The target was an AMP-activated protein kinase glycogen-binding domain-containing protein from Salinispira pacifica, possibly just one domain of it. Its site centred on a largely hydrophobic helix, bordered by acidic loops and nearby strands.

Target sequence: MQFFGNVHADDLARHLFIAGLDEAQAPVYHSPSDSLVFTYENNLQRHQPRYVGVAFEHEQFSRIHEMQYFDTRNAQGELESRVYFLFLQVDREIEDLESIRYRYVIDGIWTEDPRNPESRRKLSGRKISVVQLPEQRQIRPRSPVVLEASSGRSRVVRFIYKGEPGQSIYLAGSFNNWDPFMYRLEEHPRDPGNYEIELRLLPGEYHYSYYYKGRAIQDPLNIQSSYDIDGSVYSYFSIDS

Starting minibinder, 75 residues: MEELSPEQEARYRRLLKRLSEYMMDPEYADMSPQELLDKVMEEYRENPSDYPFDPDELEFLEKRIRRLLERFERR

Predicted complex (target, then binder):
Amino acid sequence: MQFFGNVHADDLARHLFIAGLDEAQAPVYHSPSDSLVFTYENNLQRHQPRYVGVAFEHEQFSRIHEMQYFDTRNAQGELESRVYFLFLQVDREIEDLESIRYRYVIDGIWTEDPRNPESRRKLSGRKISVVQLPEQRQIRPRSPVVLEASSGRSRVVRFIYKGEPGQSIYLAGSFNNWDPFMYRLEEHPRDPGNYEIELRLLPGEYHYSYYYKGRAIQDPLNIQSSYDIDGSVYSYFSIDS
Amino acid sequence: MEELSPEQEARYRRLLKRLSEYMMDPEYADMSPQELLDKVMEEYRENPSDYPFDPDELEFLEKRIRRLLERFERR
């Protein structure tokens, strides 16, 4: 099979959120990208800042992350709004925190988020803005999951499929010459309808599909896909060296 | 690609906002962006008092959004 083109739905979801944003707001959780979205907006009748950034307590405020911005203009072409934004991915470094504590940096001046009433006062008297991570993050499960390295260069990759209980689900891809009978997923005995299989794979790029009753099924938990030359769509992932 | 007037741009952004809201809603997690756009268009056409759009403009903006979705699918 020859493949061309990859799609990353996270980029679309982020684009749509920002393009549709009317004004800055307190940080919100953006479930499609599993991120917190920080937004800042200055009063348009005042001097526009030359620099807007955000800094985080979990980084000991050691880094200032410069924020991107999105402009809207009125019918006369004049600037109507400028909203600064940053997506902070909820990764392994922060996913176990109860909250994210942050400050904005506006032309070198450190300040709390004016759109977020939640803050914490430090012993110095300075306020730090706070956003809670959701108690129950509505994370769409992702597949495949590349696990911590075993010995050597190979990685354990967990493929996950959710469907009806009692199915015979197979996995095939570039890693097994697309043999749809070789790898059968195991159903969890205490979680009917939840299937998985783990493969040991070297770094590289891979294409795959699930198979049920001879039909190919694109992995519904994988947001990346690739097209072959005939227009069929297969799931895609990569393992970094 | 034809440029939008500032008024058309504002209406375009409103449609994008609604689409983003559906994409963030866990109830619709199994729907594709194309299917969600169909849902947004139906909502606007069935509720003209809440969403007073010119039907010709709404159709034009819908086609523009579909081209946007196609670009992200091909990246």

All structures and binding outcomes here were computed, and none was measured. In the starting design, binder helix 1 lay along target Ala13, Leu16, Phe17 and Gly20, while helices 2 and 3 covered target Leu12. Each mutant of the binder was compared with the reference, the best design up to that point.

P6A, L16W and L68F greatly reduced predicted binding. The original residues had touched target Ala75, Leu16 and His15, respectively, and the mutant could not be placed reliably. Tryptophan may have been too bulky to fit against the target helix.

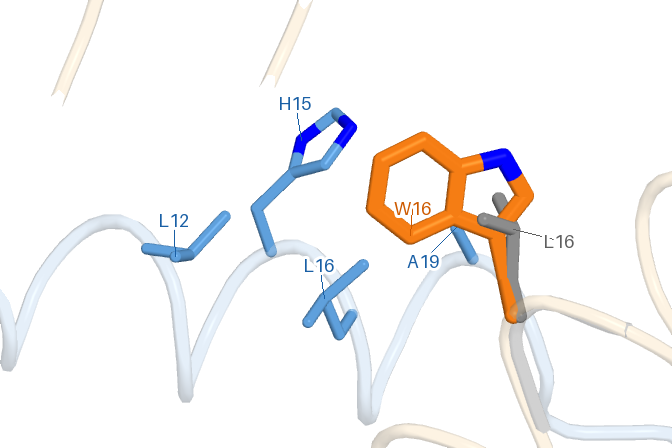
L16W on the reference pose near target Leu12, His15, Leu16 and Ala19, with the old side chain gray, the new one orange and target residues blue. These views use one predicted model apiece and draw its polar contacts as dashes; some don't hold up in repeat predictions, and the text doesn't count them.

E7K, L16A and E73A improved predicted binding, and this mutant became the reference. Binder Ala16 kept the contact with target Leu16 and added target Ala19, while binder Tyr12 gained a hydrogen bond to target His15. The other two substitutions made little contact, so the smaller residue at 16 plausibly helped helix 1 settle.

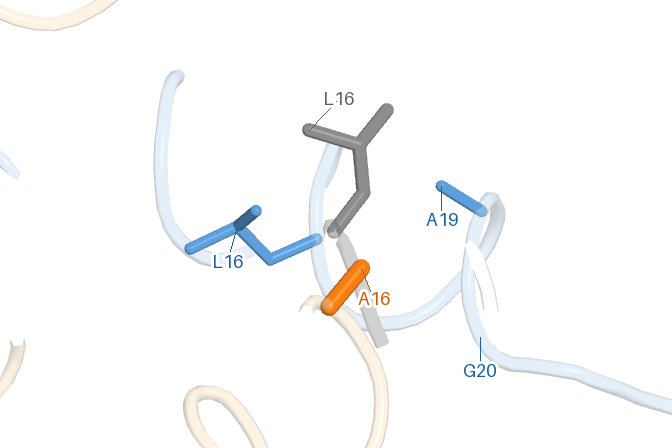
L16A beside target Leu16, Ala19 and Gly20.

With M23P, L69I and R74K, predicted binding was sharply reduced. Binder Met23 had rested on target Ala13 and Leu16, and binder Leu69 on target Leu12, but no dependable pose remained. Proline probably removed useful packing and also distorted helix 1.

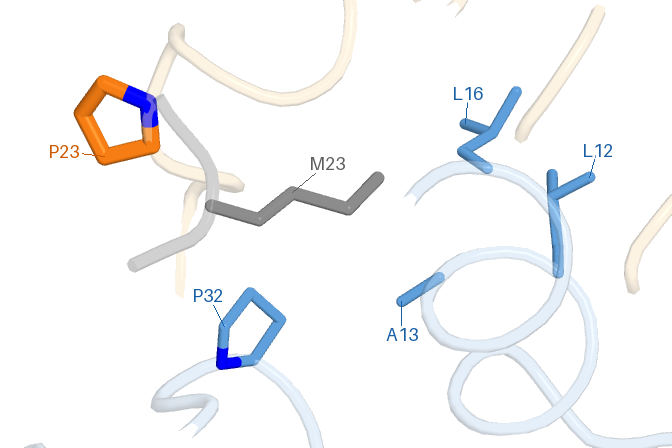
M23P among target Leu12, Ala13, Leu16 and Pro32.

The mutant carrying L19I, P26T and A73F showed reduced predicted binding. Binder Ile19 and Thr26 kept their partners, target Leu16 and Gln138, and binder Phe73 met target Val7 and Tyr227 where alanine had only grazed the valine. These contacts did not explain the loss.

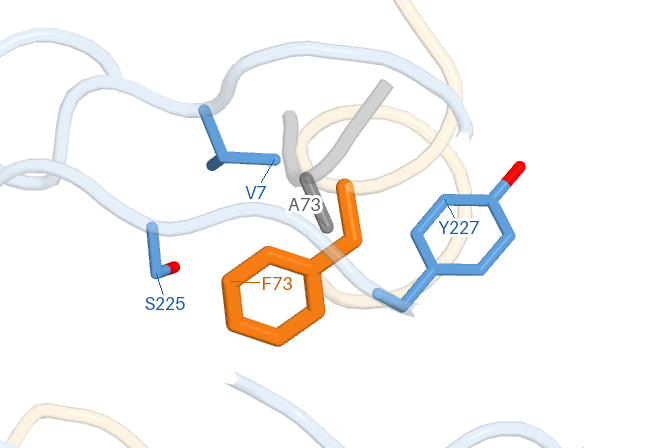
A73F near target Val7, Ser225 and Tyr227, with the old binder laid onto the new pose.

Combining R13I, F72W and R75K reduced predicted binding severely. Binder Arg13 had hydrogen-bonded to the backbone of target Ala19 and Leu21, which an isoleucine side chain cannot do. Binder Phe72 had lain against target Asp11 and Leu12, and binder Arg75 had formed a salt bridge with that aspartate. With no reliable pose, the cause stayed uncertain.

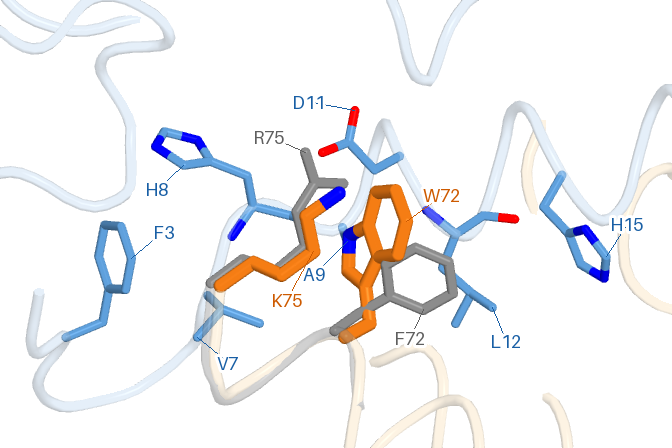
F72W and R75K on the reference pose, near target Asp11, Leu12 and His15.

A16S, K17E and P26E brought a large reduction in predicted binding and left the binder's placement unresolved. Binder Lys17 had paired with target Asp22, so glutamate there may have turned attraction into repulsion. Serine also put a polar group where binder Ala16 had met the nonpolar target Leu16 and Ala19.

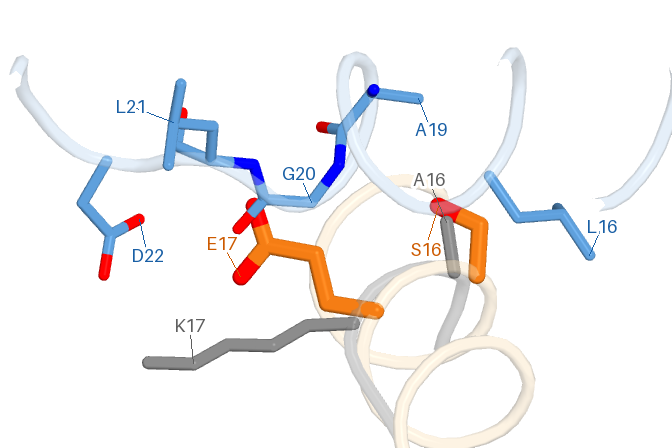
K17E and A16S on the reference pose, near target Leu16, Ala19, Gly20 and Asp22.

After Y12M, P26D and F72V, predicted binding was reduced. Binder Asp26 gained a salt bridge to target Arg140, and binder Val72 still reached target Leu12. However, the pose moved, and binder positions 12 and 13 lost their hydrogen bonds to target His15 and the target backbone, which may have outweighed the new charge pair.

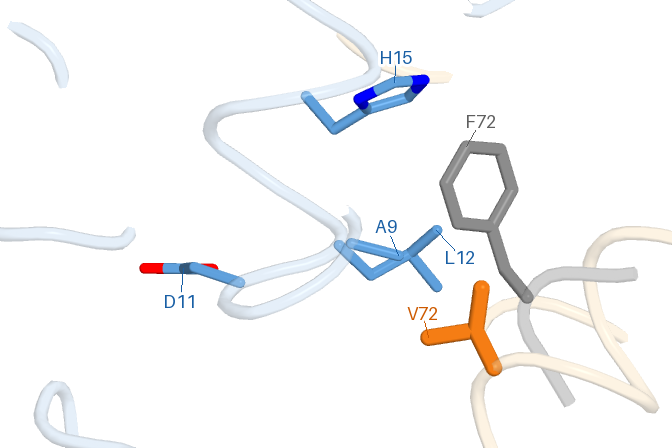
F72V beside target Ala9, Asp11, Leu12 and His15.

M1L, E35Q and F72Y gave improved predicted binding and were carried forward. Binder Tyr72 added target His15 to the ring's contacts with target Asp11 and Leu12. In the adjusted pose, binder Ala29 made a backbone hydrogen bond to target Arg140, and binder Glu70 and Ala73 reached target Tyr227 and Ser225. As the only substitution touching the target, F72Y was the likeliest contributor, though it was not tested alone.

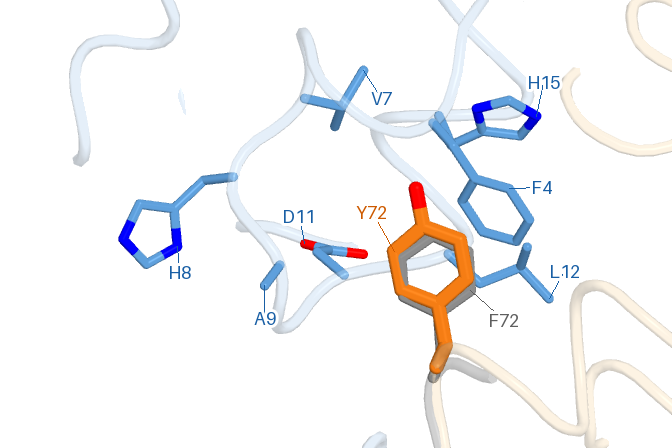
F72Y near target Asp11, Leu12 and His15, with the old binder laid onto the new pose.

For P6M, S20W and R75Q, predicted binding was greatly reduced, and no trustworthy complex emerged. Binder Ser20 had sat against target Leu16 and Phe17, probably leaving too little room for tryptophan. Binder Arg75's hydrogen bond to the backbone of target Ala9 may also have been missed.

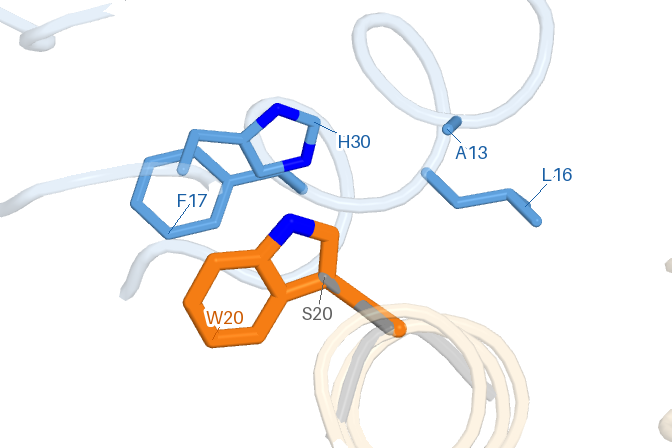
S20W on the reference pose, near target Ala13, Leu16, Phe17 and His30.

P6I, M23S and R66K together reduced predicted binding by a wide margin. Binder Ile6 still met target Ala75, but binder Ser23 gave up methionine's packing against target Ala13 and Leu16 and only brushed target Ser31 and Pro32. The binder shifted, suggesting that the long hydrophobic side chain had helped anchor helix 1.

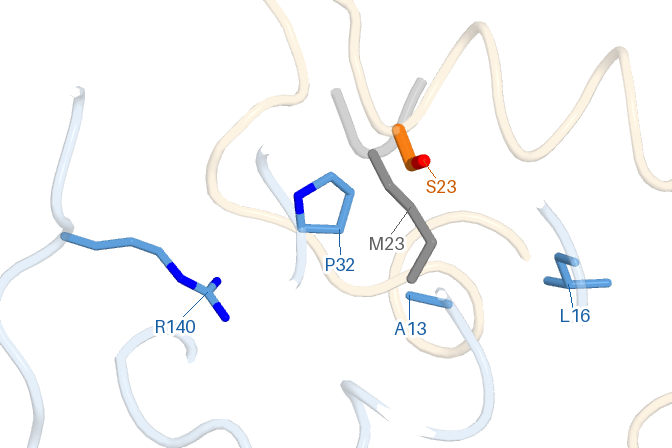
M23S beside target Ala13, Leu16, Pro32 and Arg140.

In the M24K, Y72F and R74A mutant, predicted binding was strongly reduced. Binder Lys24 retained target His30 and Pro32 but lost target Phe17, and its charge probably suited that patch poorly. Binder Phe72 kept the tyrosine's partners, although the pose changed and binder Glu70 and Ala73 parted from target Tyr227 and Ser225.

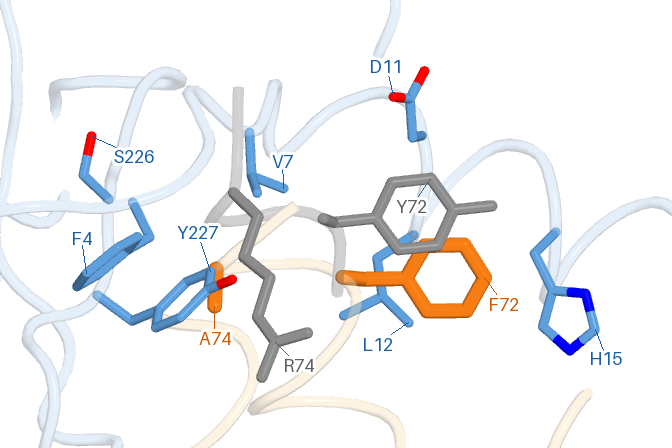
Y72F and R74A near target Asp11, Leu12, His15 and Tyr227.

L1F, A16L and R75P reduced predicted binding. Binder Pro75 traded a hydrogen bond to target Ala9 for packing against target Ser226 and Tyr227. Restoring leucine at binder position 16 coincided with the loss of its contact to target Ala19 and of binder Tyr12's bond to target His15. That reversed the earlier gains, again suggesting that alanine fitted better.

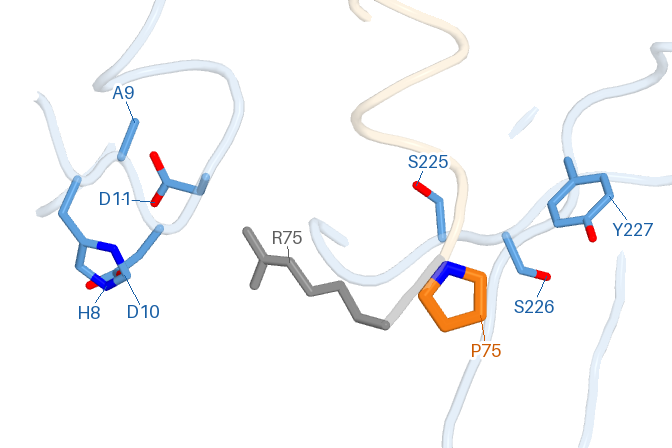
R75P near target Ala9, Asp11, Ser226 and Tyr227.

With Y12F, P26A and R71F came reduced predicted binding. Lacking the hydroxyl, binder Phe12 could not hydrogen-bond to target His15, and it also left target Phe3. Binder position 71 lost touch with target Met1. Binder Tyr72 picked up a hydrogen bond to the histidine, apparently without making up the difference.

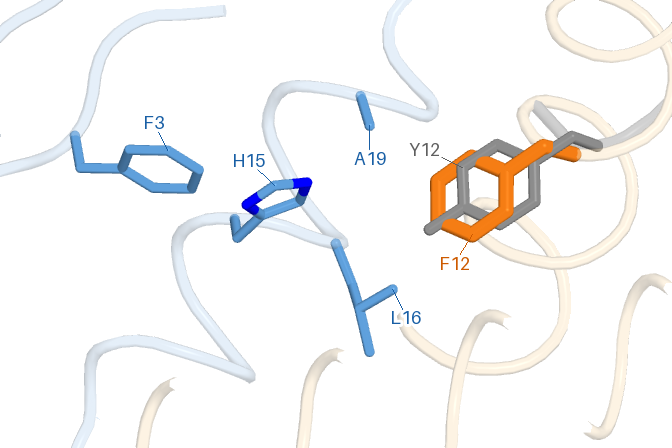
Y12F beside target Phe3, His15, Leu16 and Ala19.

P6L, Y12S and P26H left predicted binding much reduced. Binder Ser12 touched target Phe3 and Phe4 but made no bond to target His15, and in the displaced pose binder Arg13 lost its hydrogen bonds to the target backbone. This suggested that the neighbouring tyrosine and arginine had positioned helix 1 together.

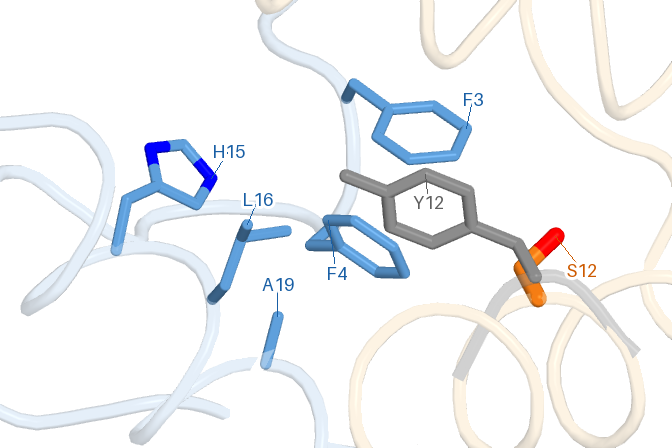
Y12S among target Phe3, Phe4, His15, Leu16 and Ala19.

When S20N, M31Y and E70N were introduced, predicted binding was heavily reduced. All three positions kept their partners, and binder Asn20 even added a hydrogen bond to target His30, so the contacts offered no clear explanation. Crowding at binder position 20 was one possibility, consistent with the tryptophan mutant.

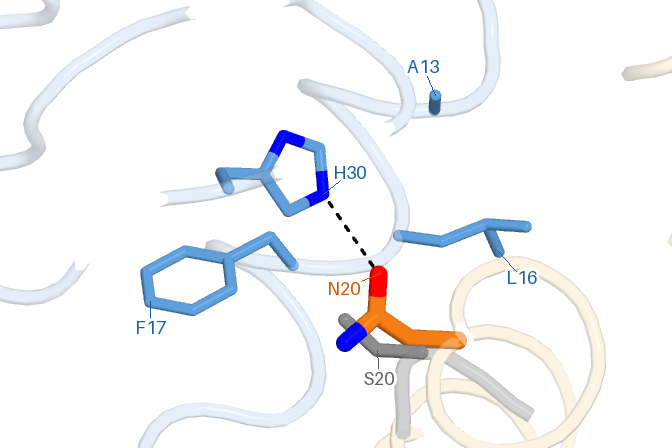
S20N beside target Ala13, Leu16, Phe17 and His30.

L15I, D50E and R71W improved predicted binding, making this mutant the reference. None of the new side chains held a lasting contact with the target, whereas binder Arg71 had touched target Met1. Binder Tyr12 gained packing against target Ala19, while binder Ala16 lost target Leu16. These changes did not clearly account for the gain.

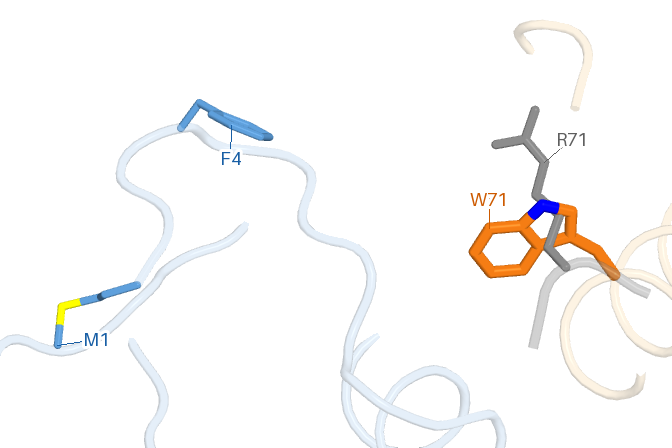
R71W with target Met1 and Phe4.

With E2P, F53M and L69I, predicted binding was essentially unchanged, and the reference was retained. Binder positions 2 and 53 stayed out of steady contact, and binder Ile69 met target Leu12 as leucine had. New contacts from binder Glu9 and Arg13 to target Phe4 brought no evident benefit.

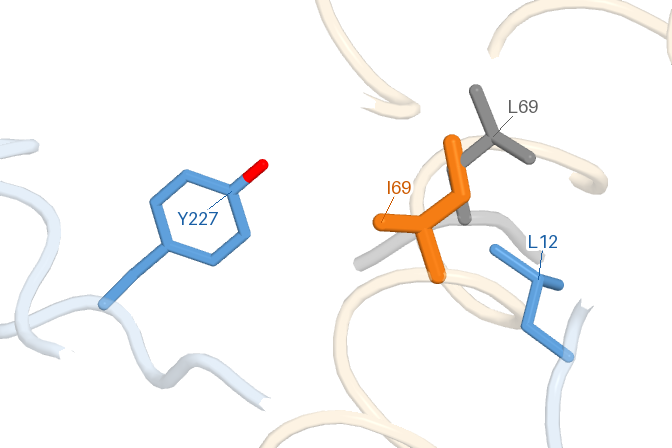
L69I near target Leu12 and Tyr227.

The best design overall was the mutant that added L15I, D50E and R71W to the previously retained E7K, L16A, E73A, M1L, E35Q and F72Y. Its predicted binding was greatly improved over the start, and its interface was modelled with confidence.

Final sequence: LEELSPKQEARYRRIAKRLSEYMMDPEYADMSPQQLLDKVMEEYRENPSEYPFDPDELEFLEKRIRRLLEWYARR

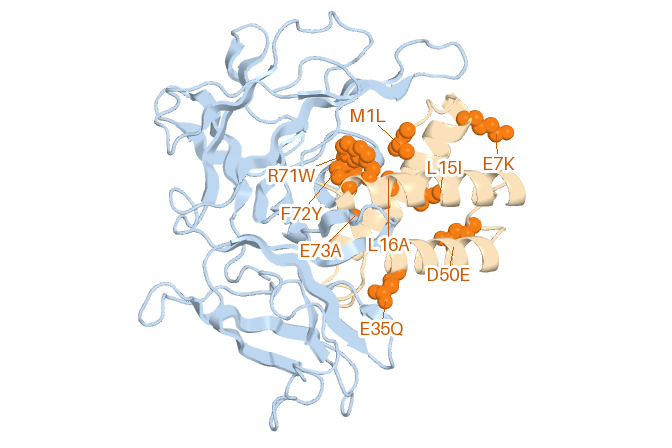
The whole final complex, with the target pale blue, the binder pale orange and side chains that differ from the start as orange spheres.

Because substitutions always came in groups, the preferences at single positions remained inferences. On binder helix 1, the predictions favored small residues, Ala16 and Ser20, against the target helix, followed by the long hydrophobic Met23 and Met24 over target Ala13, Phe17, His30 and Pro32. They also favored specific polar partners alongside: binder Tyr12 for target His15, binder Arg13 for the backbone of target Ala19 and Leu21, and binder Lys17 for target Asp22. On helix 3, they favored tyrosine at 72 across target Asp11, Leu12 and His15, and accepted leucine or isoleucine at 69.

The predictions disfavored mutants with larger residues at binder positions 16 or 20, proline or serine at 23, lysine at 24, an acid at 17, or no hydrogen-bonding reach at 12 or 13. Extra contacts at the rim, such as a salt bridge to target Arg140, did not guarantee better predicted binding, so the favored course was to preserve the close fit along the target helix and the polar bonds around it.